# Substitutions in a nanobody designed against a RICIN domain-containing protein

The target was a RICIN domain-containing protein from Thermomonosporaceae, or possibly one domain of it: MPDHTNAIPTGKVLIVHKVINAYLMPDGISDAETSDNDELQTYWVDPWPNNASVYWVFEPARDRPGAYYIRSQPNQRYLGIRGDVAKADAVVTLRMNENNAGLWEPVPIPGLPDNPNHPVVRALRLRGTNFAMATGGNLPNRDAEIHLDRAWDGEFNFYHAFLLIPEASVVTRP

The starting nanobody, numbered sequentially along the chain, was: DVQLQESGGGLVQAGGSLRLSCAASGSILRILEVGWWRQAPGKEREFVARIIANVLITLADSVKGRFTISIDSAENTLALQMNRLKPEDTAVYYCFAEGLREYWGQGTQVTVSS

Modelled complex:
């Protein structure tokens, strides 16, 4: 049996949307240090050597088993919700303070079982809600917003599906 | 819809080499998982090699050190370089792609004679 006791990597990871094969990263880094609501984007190119922009860390939340802060590595900001209200189509953004951070639960998706030869695939549910991160579909758009989407018929699906690829597993193309 | 077409199969002596190619109708770099599977007569289809998210390469233990998988972005092809071939590598080799759904090529026969 594959070992599922620690499915969430503890170091730096790429977050990749399964349907569009696109990497999550901050959008518009020039104002990242001064902005509390930086937008996100999806992007599908090789991770650059020494480029922290495409990497994230899942930081376990104290006293909240199964919940994580998700932190952008270039600026240590937290994934959260614009306006702090969990609802359909709420925009996922970068927040400067832990108090405004989302608490994210990586949950299995029906029909996408764990595979020991494959990176873990999870919906990233906002704790206490029936919403998870999603993109606007299967378009290969690097400027697409990341937003909350409700579970469909009580279940998350491939539109909510993200791969978590450990940095150590990345093979830089020549 | 992605259409996949393999080429490069054939007959080769043990110890020899072959290079398989798989042409895709859409951009391979936009497909989450691409790879190769093979099926010998009377056996289940088995995994050979894959690339996930353009950056994660995995090979089956039986082919590590002998096979190399790569994407040629300029030609928009997936390649499998097979070296030091053995009779047990004889199989139909399938190009495989998975994003929203699974896509398979028609397969190409590789036969390794002793």

Every structure and binding outcome described here was predicted by computation, and none came from an assay.

1. The first mutant carried R30K in the binder's CDR1, where the arginine had rested against target W44. It ranked about level with the parent, the starting design, and was not kept. The lysine left W44 and only grazed target I20 and N21. Since losing the W44 contact cost nothing evident, it was probably not a major support of the interface.

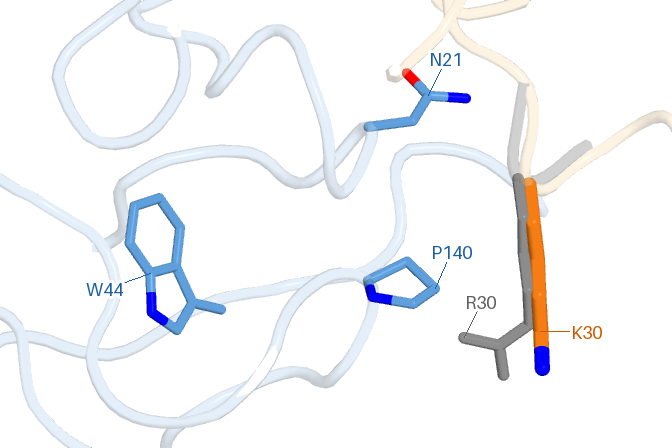
R30K is shown near target N21, W44 and P140, with the old side chain in gray, the new one in orange and target residues in blue. Each close-up shows one of several predicted models, with close polar atoms joined by dashes; the text goes by what most predictions agree on, which may be fewer bonds.

2. V55Y in CDR2 was combined with G99L in CDR3. Binder V55 had packed against target P47 and V170 and made a backbone-to-backbone hydrogen bond with target V171, while binder G99 had just brushed target K18. The mutant was a far poorer predicted binder and was discarded. No reliable bound structure emerged. A tyrosine ring may have been too bulky at 55, or CDR3 may have needed the flexibility of glycine, but the pairing left the cause open.

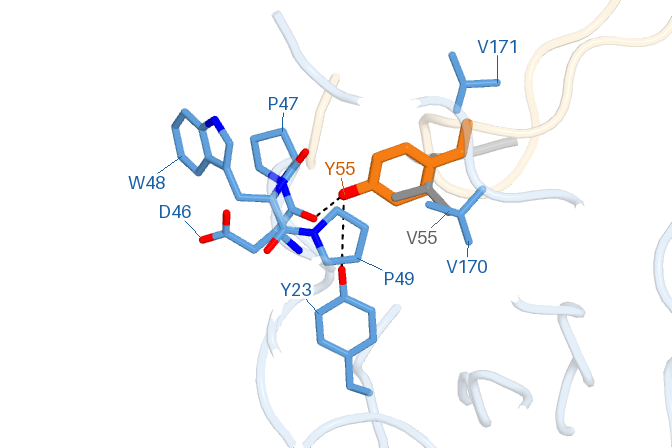
V55Y is shown with target Y23, P47, W48, P49, V170 and V171.

3. Next came R30N with the CDR2 substitution R50P. In the parent, binder R30 lay on target W44, and binder R50 made only glancing contact with target N115, N117 and H118. This mutant ranked far lower, so the parent stayed. Its position on the target could not be predicted with confidence. Proline lacks a backbone NH and could have disturbed the strand leading into CDR2, although a cost from R30N could not be excluded.

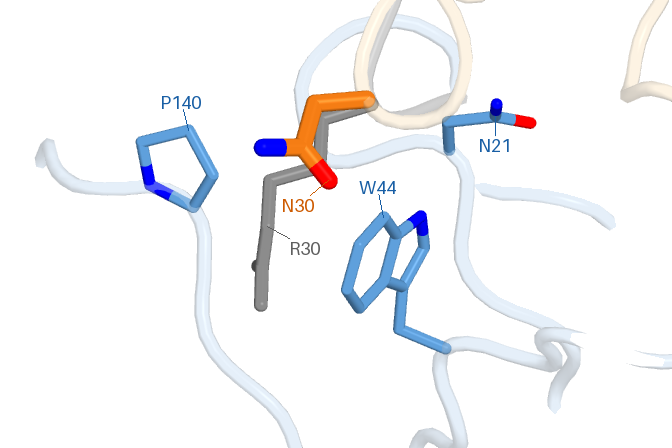
R30N is shown with target N21, W44 and P140.

4. S27V changed a CDR1 serine that had no consistent contact with the target. The result was a far poorer predicted binder, which was set aside. It had no dependable binding pose, and the contacts did not explain why. One possibility is that the small, polar serine helped shape CDR1 in a way that a branched, hydrophobic valine could not.

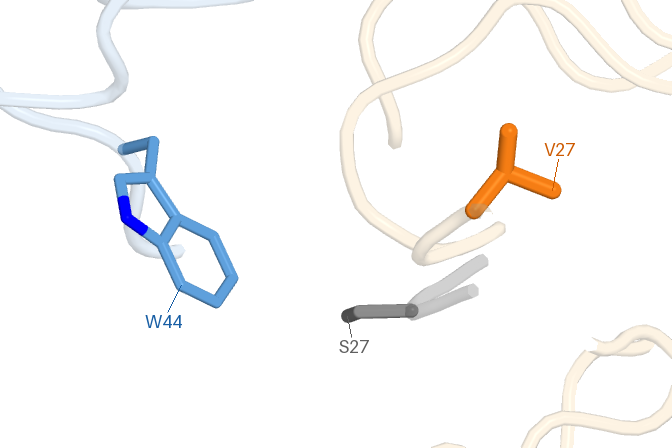
S27V, laid onto the parent's pose, is shown with target W44.

5. R50N was paired with E98D in CDR3. Binder R50 had skimmed target N115, N117 and H118, and binder E98 had made no lasting contact. The mutant ranked higher and became the new parent. N50 formed a hydrogen bond to the backbone of target N117, and D98 formed a salt bridge with target K18. Shorter side chains have fewer conformations to give up on binding, and these may have held their polar groups at a more suitable distance. Either substitution, or both, could have produced the gain.

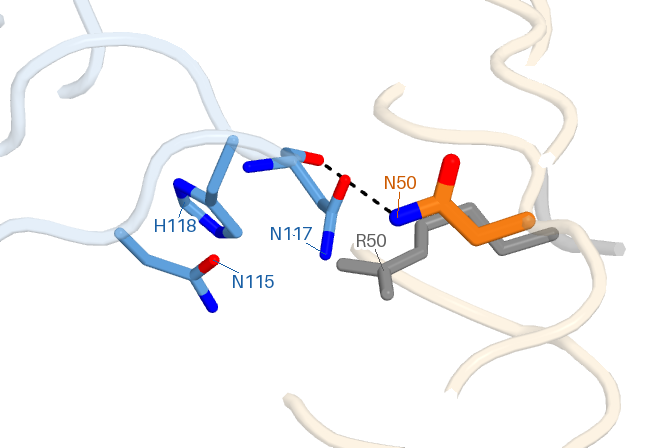
R50N is shown with target N115, N117 and H118.

6. L32V in CDR1 and I52V in CDR2 each removed one carbon from a hydrophobic side chain. Binder L32 had packed against target K18, N21 and L163, and binder I52 against target H118 and P119. Together they gave a better predicted binder, which replaced the parent. The valines kept the same partners, and the backbone of binder G99 gained a hydrogen bond to target K18. Less bulk may have let the loops settle more closely, though this mutant could not show which valine mattered.

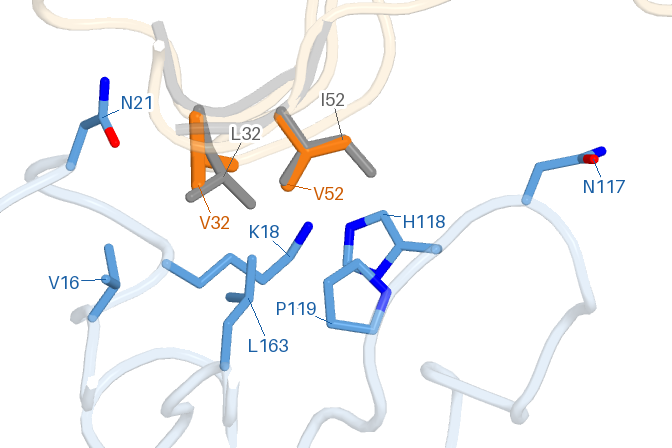
L32V and I52V are shown with target V16, K18, N21, H118, P119 and L163.

7. V52S was tried with L100P in CDR3. Binder V52 had sat against target H118 and P119, and binder L100 against target F158. The mutant ranked far below the parent and was dropped. The prediction settled on no convincing complex. Serine offers little nonpolar surface to a proline ring, and proline at 100 would both shorten the reach toward F158 and constrain CDR3. Either change could have been responsible.

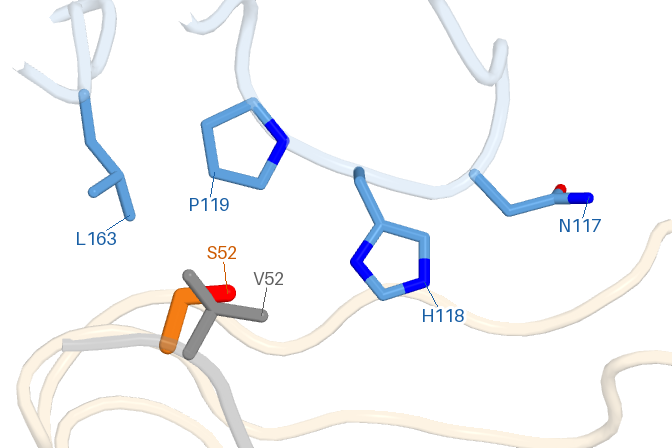
V52S is shown with target N117, H118, P119 and L163.

8. This mutant combined V32Q and G99D. Binder V32 had packed on target K18, N21 and L163, and binder G99 had bonded to K18 through its backbone. It was a far poorer predicted binder, and the parent was retained. Q32 kept the packing partners and added hydrogen bonds to target K18 and H118, and binder I57 reached target V171. D99, however, held no stable contact. Burying a polar amide or losing the glycine may have outweighed the additions, since a new hydrogen bond must repay the bonds to water that it replaces.

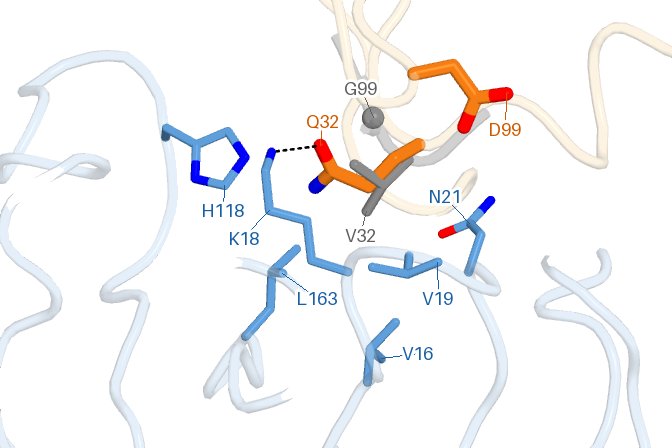
V32Q and G99D are shown with target V16, K18, V19, N21, H118 and L163.

9. V55M and L56H altered neighbors in CDR2. Binder V55 had packed on target P49 and V170 while pairing with the backbone of target V171, and binder L56 had touched target P119 and S169. The ranking was essentially unchanged, as was the choice of parent. M55 kept V170 and the backbone bond but exchanged P49 for target L14 and Y23. H56 touched only P119. Elsewhere, binder L29 met target P47 and binder T58 met target N117. This region seemed able to repack, although a gain and a loss might also have canceled.

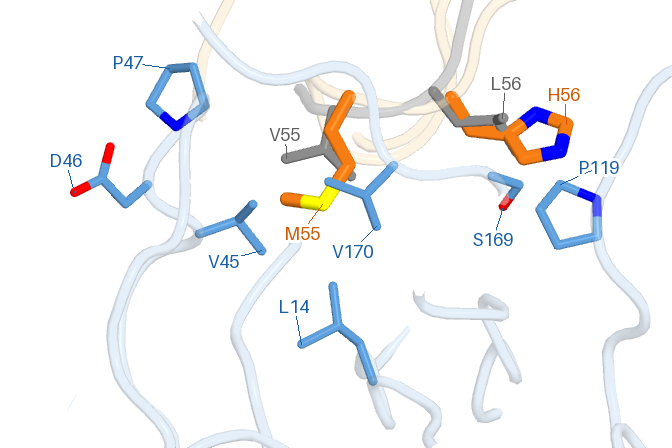
V55M and L56H are shown with target L14, P47, P119, S169 and V170.

10. V32W was made alone, replacing the binder valine that lay against target K18, N21 and L163. The mutant ranked lower and was not carried forward. The tryptophan kept those partners and added target H118, but binder V52 lost its packing on target P119. The large ring probably wedged the neighboring CDR2 away, which would fit a site with room for only a compact side chain.

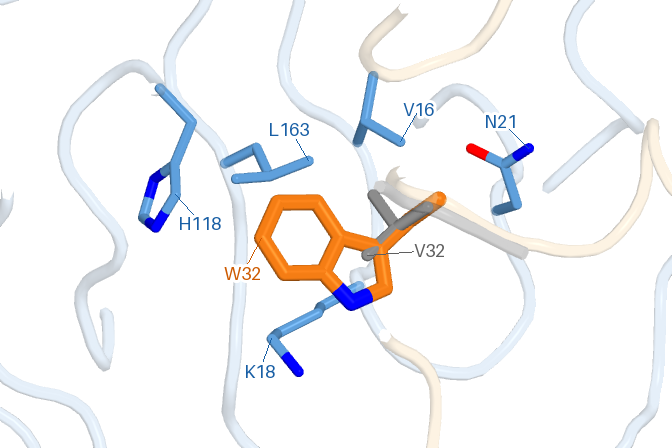
V32W is shown with target V16, K18, N21, H118 and L163.

11. V52Y and A53S were introduced together in CDR2. Binder V52 had contacted target H118 and P119, and binder A53 had packed on target V16. The pair made a far poorer predicted binder and was rejected. Y52 kept the valine's partners, hydrogen-bonded to H118 and reached target L163. S53 stayed on V16 and hydrogen-bonded to target N21. These richer contacts did not account for the drop, though crowding by the ring or partial burial of a hydroxyl might have.

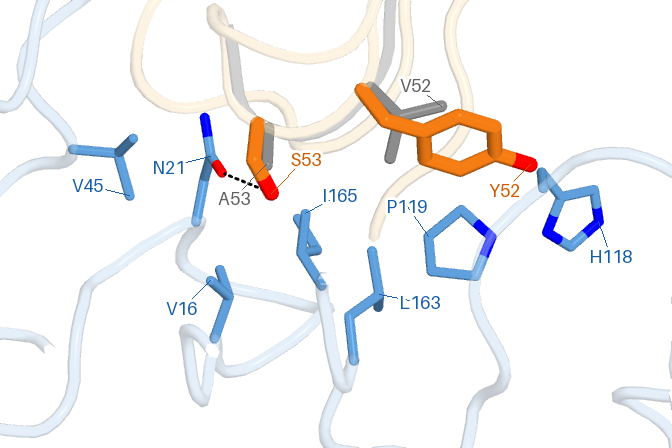
V52Y and A53S are shown with target V16, N21, H118, P119, L163 and I165.

12. R30Y was combined with V55L. Binder R30 had lain on target W44, and binder V55 had packed on target P49 and V170 and bonded to the V171 backbone. The mutant ranked about the same as the parent, which stayed in place. Y30 only brushed target V19, I20, N21 and P140. L55 packed on target W48 and V170, without the backbone bond. Like methionine, leucine may have been tolerated at 55 because it still offered V170 an aliphatic surface.

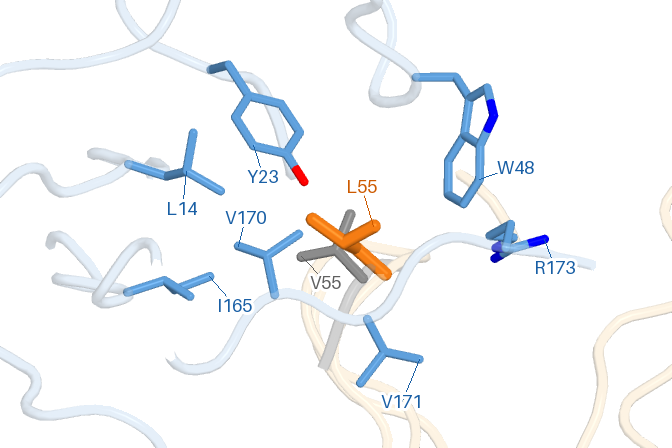
V55L is shown with target L14, Y23, W48, I165, V170 and V171.

13. L56M replaced the CDR2 leucine that packed against target P119 and S169. This mutant was a better predicted binder and took over as the parent. M56 kept those contacts and extended to target I165, while binder T58 gained packing on target N117. With only one substitution, the credit was clear. Methionine is longer than leucine and unbranched, which probably let it reach hydrophobic surface that leucine and histidine had missed.

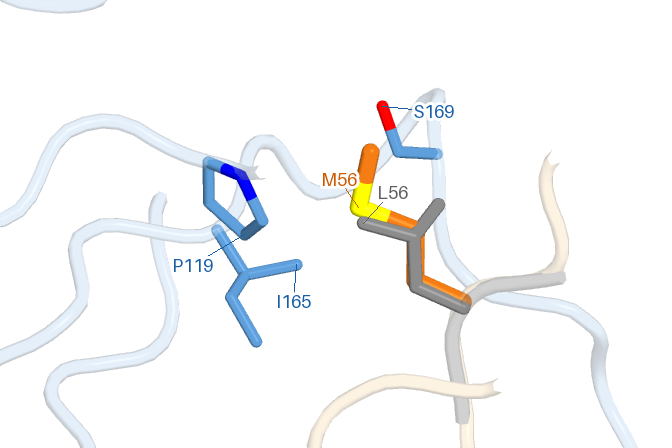
L56M is shown with target P119, I165 and S169.

14. I31M in CDR1 was paired with E102G in CDR3. Binder I31 had hydrogen-bonded to target N21 through its backbone, and binder E102 had no persistent target contact. The mutant was neither a better nor a poorer predicted binder and was not adopted. M31 preserved the bond to N21, and G102 likewise made no regular contact. Binder E33 lost its hydrogen bond and packing with target H118 at no apparent net cost.

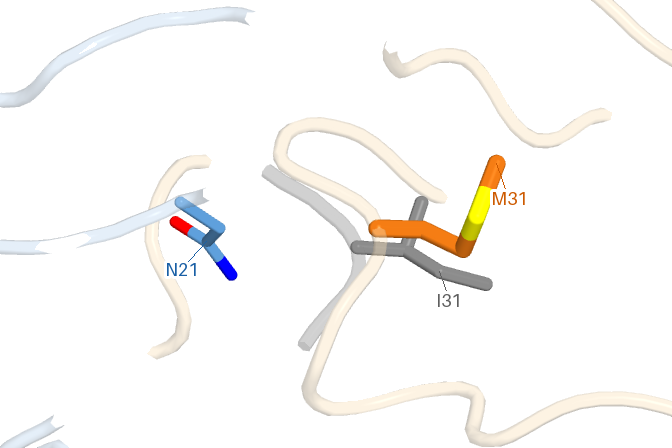
I31M is shown with target N21.

15. I31M was then made alone, at the binder residue whose backbone bonded to target N21. It ranked level with the parent, which was kept. The backbone bond persisted, although binder E33 no longer packed on target H118. A main-chain contact can survive a change of side chain, which likely explained the tolerance. Comparison with mutant 14 suggested that E102G had also been close to neutral.

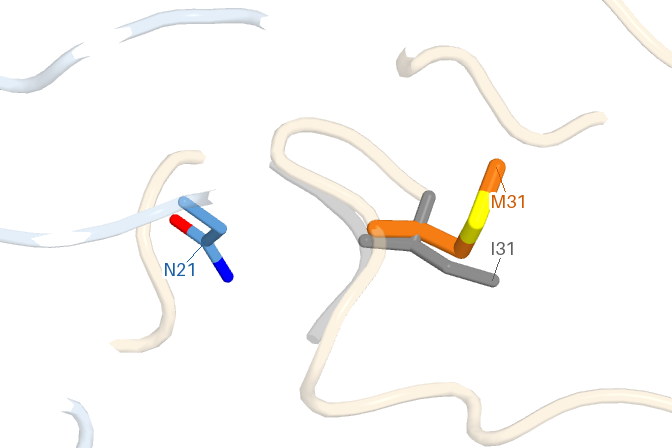
I31M, as a single substitution, is shown with target N21.

16. R30P and E33Y both changed CDR1. In this parent, binder R30 hydrogen-bonded to the backbone of target P140 and packed on target R142, despite their like charges. Binder E33 hydrogen-bonded to and packed on target H118. The mutant ranked far lower and was abandoned. P30 scarcely reached target V19, I20 and N21, while Y33 packed on target K18, H118 and L163. Binder I31 lost its backbone bond to N21, and binder N50 switched its hydrogen bond from the target N117 backbone to H118. Proline may have distorted the loop, or tyrosine may have displaced its neighbors.

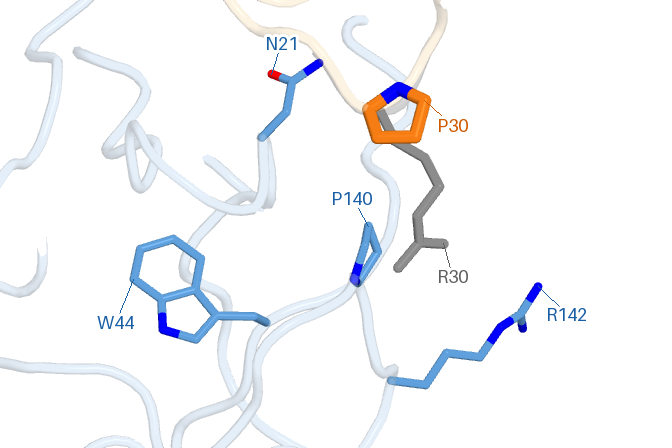
R30P is shown with target N21, W44, P140 and R142.

17. I31M was combined with V52I, which restored the starting residue at 52. Binder I31 had bonded to target N21 through its backbone, and binder V52 had packed on target P119. The ranking barely moved, and the parent was retained. M31 kept its bond, and I52 touched target H118 as well as P119. Binder E33 lost its contacts with H118, and binder A53 lost a backbone hydrogen bond to target Y23. Because I31M alone had been neutral, valine and isoleucine appeared roughly interchangeable here, hinting that L32V had supplied more of the gain in mutant 6.

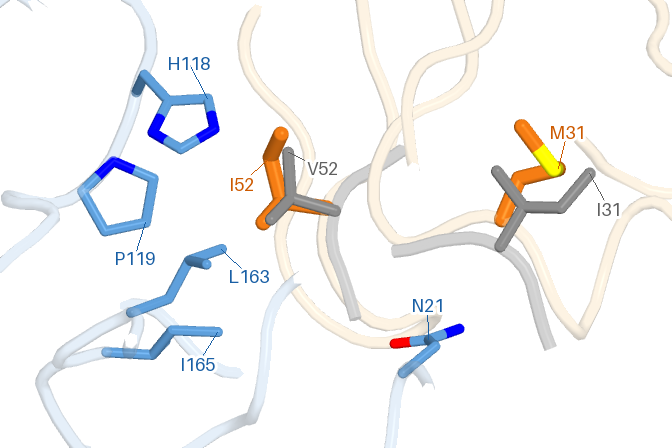
V52I and I31M are shown with target N21, H118, P119, L163 and I165.

The best design overall was mutant 13, which carried L32V, R50N, I52V, L56M and E98D. It was a far better predicted binder than the starting nanobody, and its interface was modelled with confidence.

Its sequence was: DVQLQESGGGLVQAGGSLRLSCAASGSILRIVEVGWWRQAPGKEREFVANIVANVMITLADSVKGRFTISIDSAENTLALQMNRLKPEDTAVYYCFADGLREYWGQGTQVTVSS

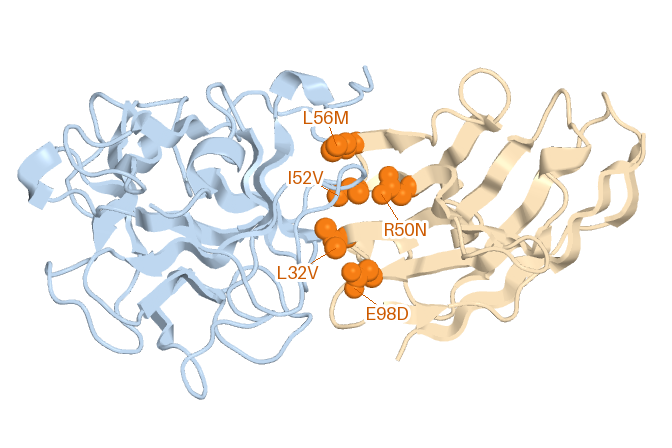
The final complex is shown with the target in pale blue, the binder in pale orange and the side chains that differ from the start as orange spheres.

Against this target, the predictions favored closely fitting aliphatic side chains. These were a compact valine at binder position 32 against target K18, N21 and L163, valine or isoleucine at 52 against target P119, and methionine at 56 reaching target I165. Position 55 accepted valine, leucine or methionine beside target V170. Binder A53 on target V16 and binder L100 on target V19 and F158 completed this packing, though neither was varied alone.

The favored polar residues were short ones, introduced together: binder N50 for the backbone of target N117, and binder D98 for the charge of target K18. The backbones of binder L29 and I31 held target N21, and the side chains at 30, 31 and 102 allowed some variation.

The predictions disfavored tryptophan at binder position 32 and valine in place of binder S27, even though that serine had no consistent target contact. Other warnings came only from paired substitutions and were less certain: proline at 30, 50 or 100, tyrosine at 33, 52 or 55, polar residues at 32, 52 or 53, and replacement of G99. Extra contacts did not reliably improve predicted binding, particularly when they came with added bulk or polarity at a closely packed site.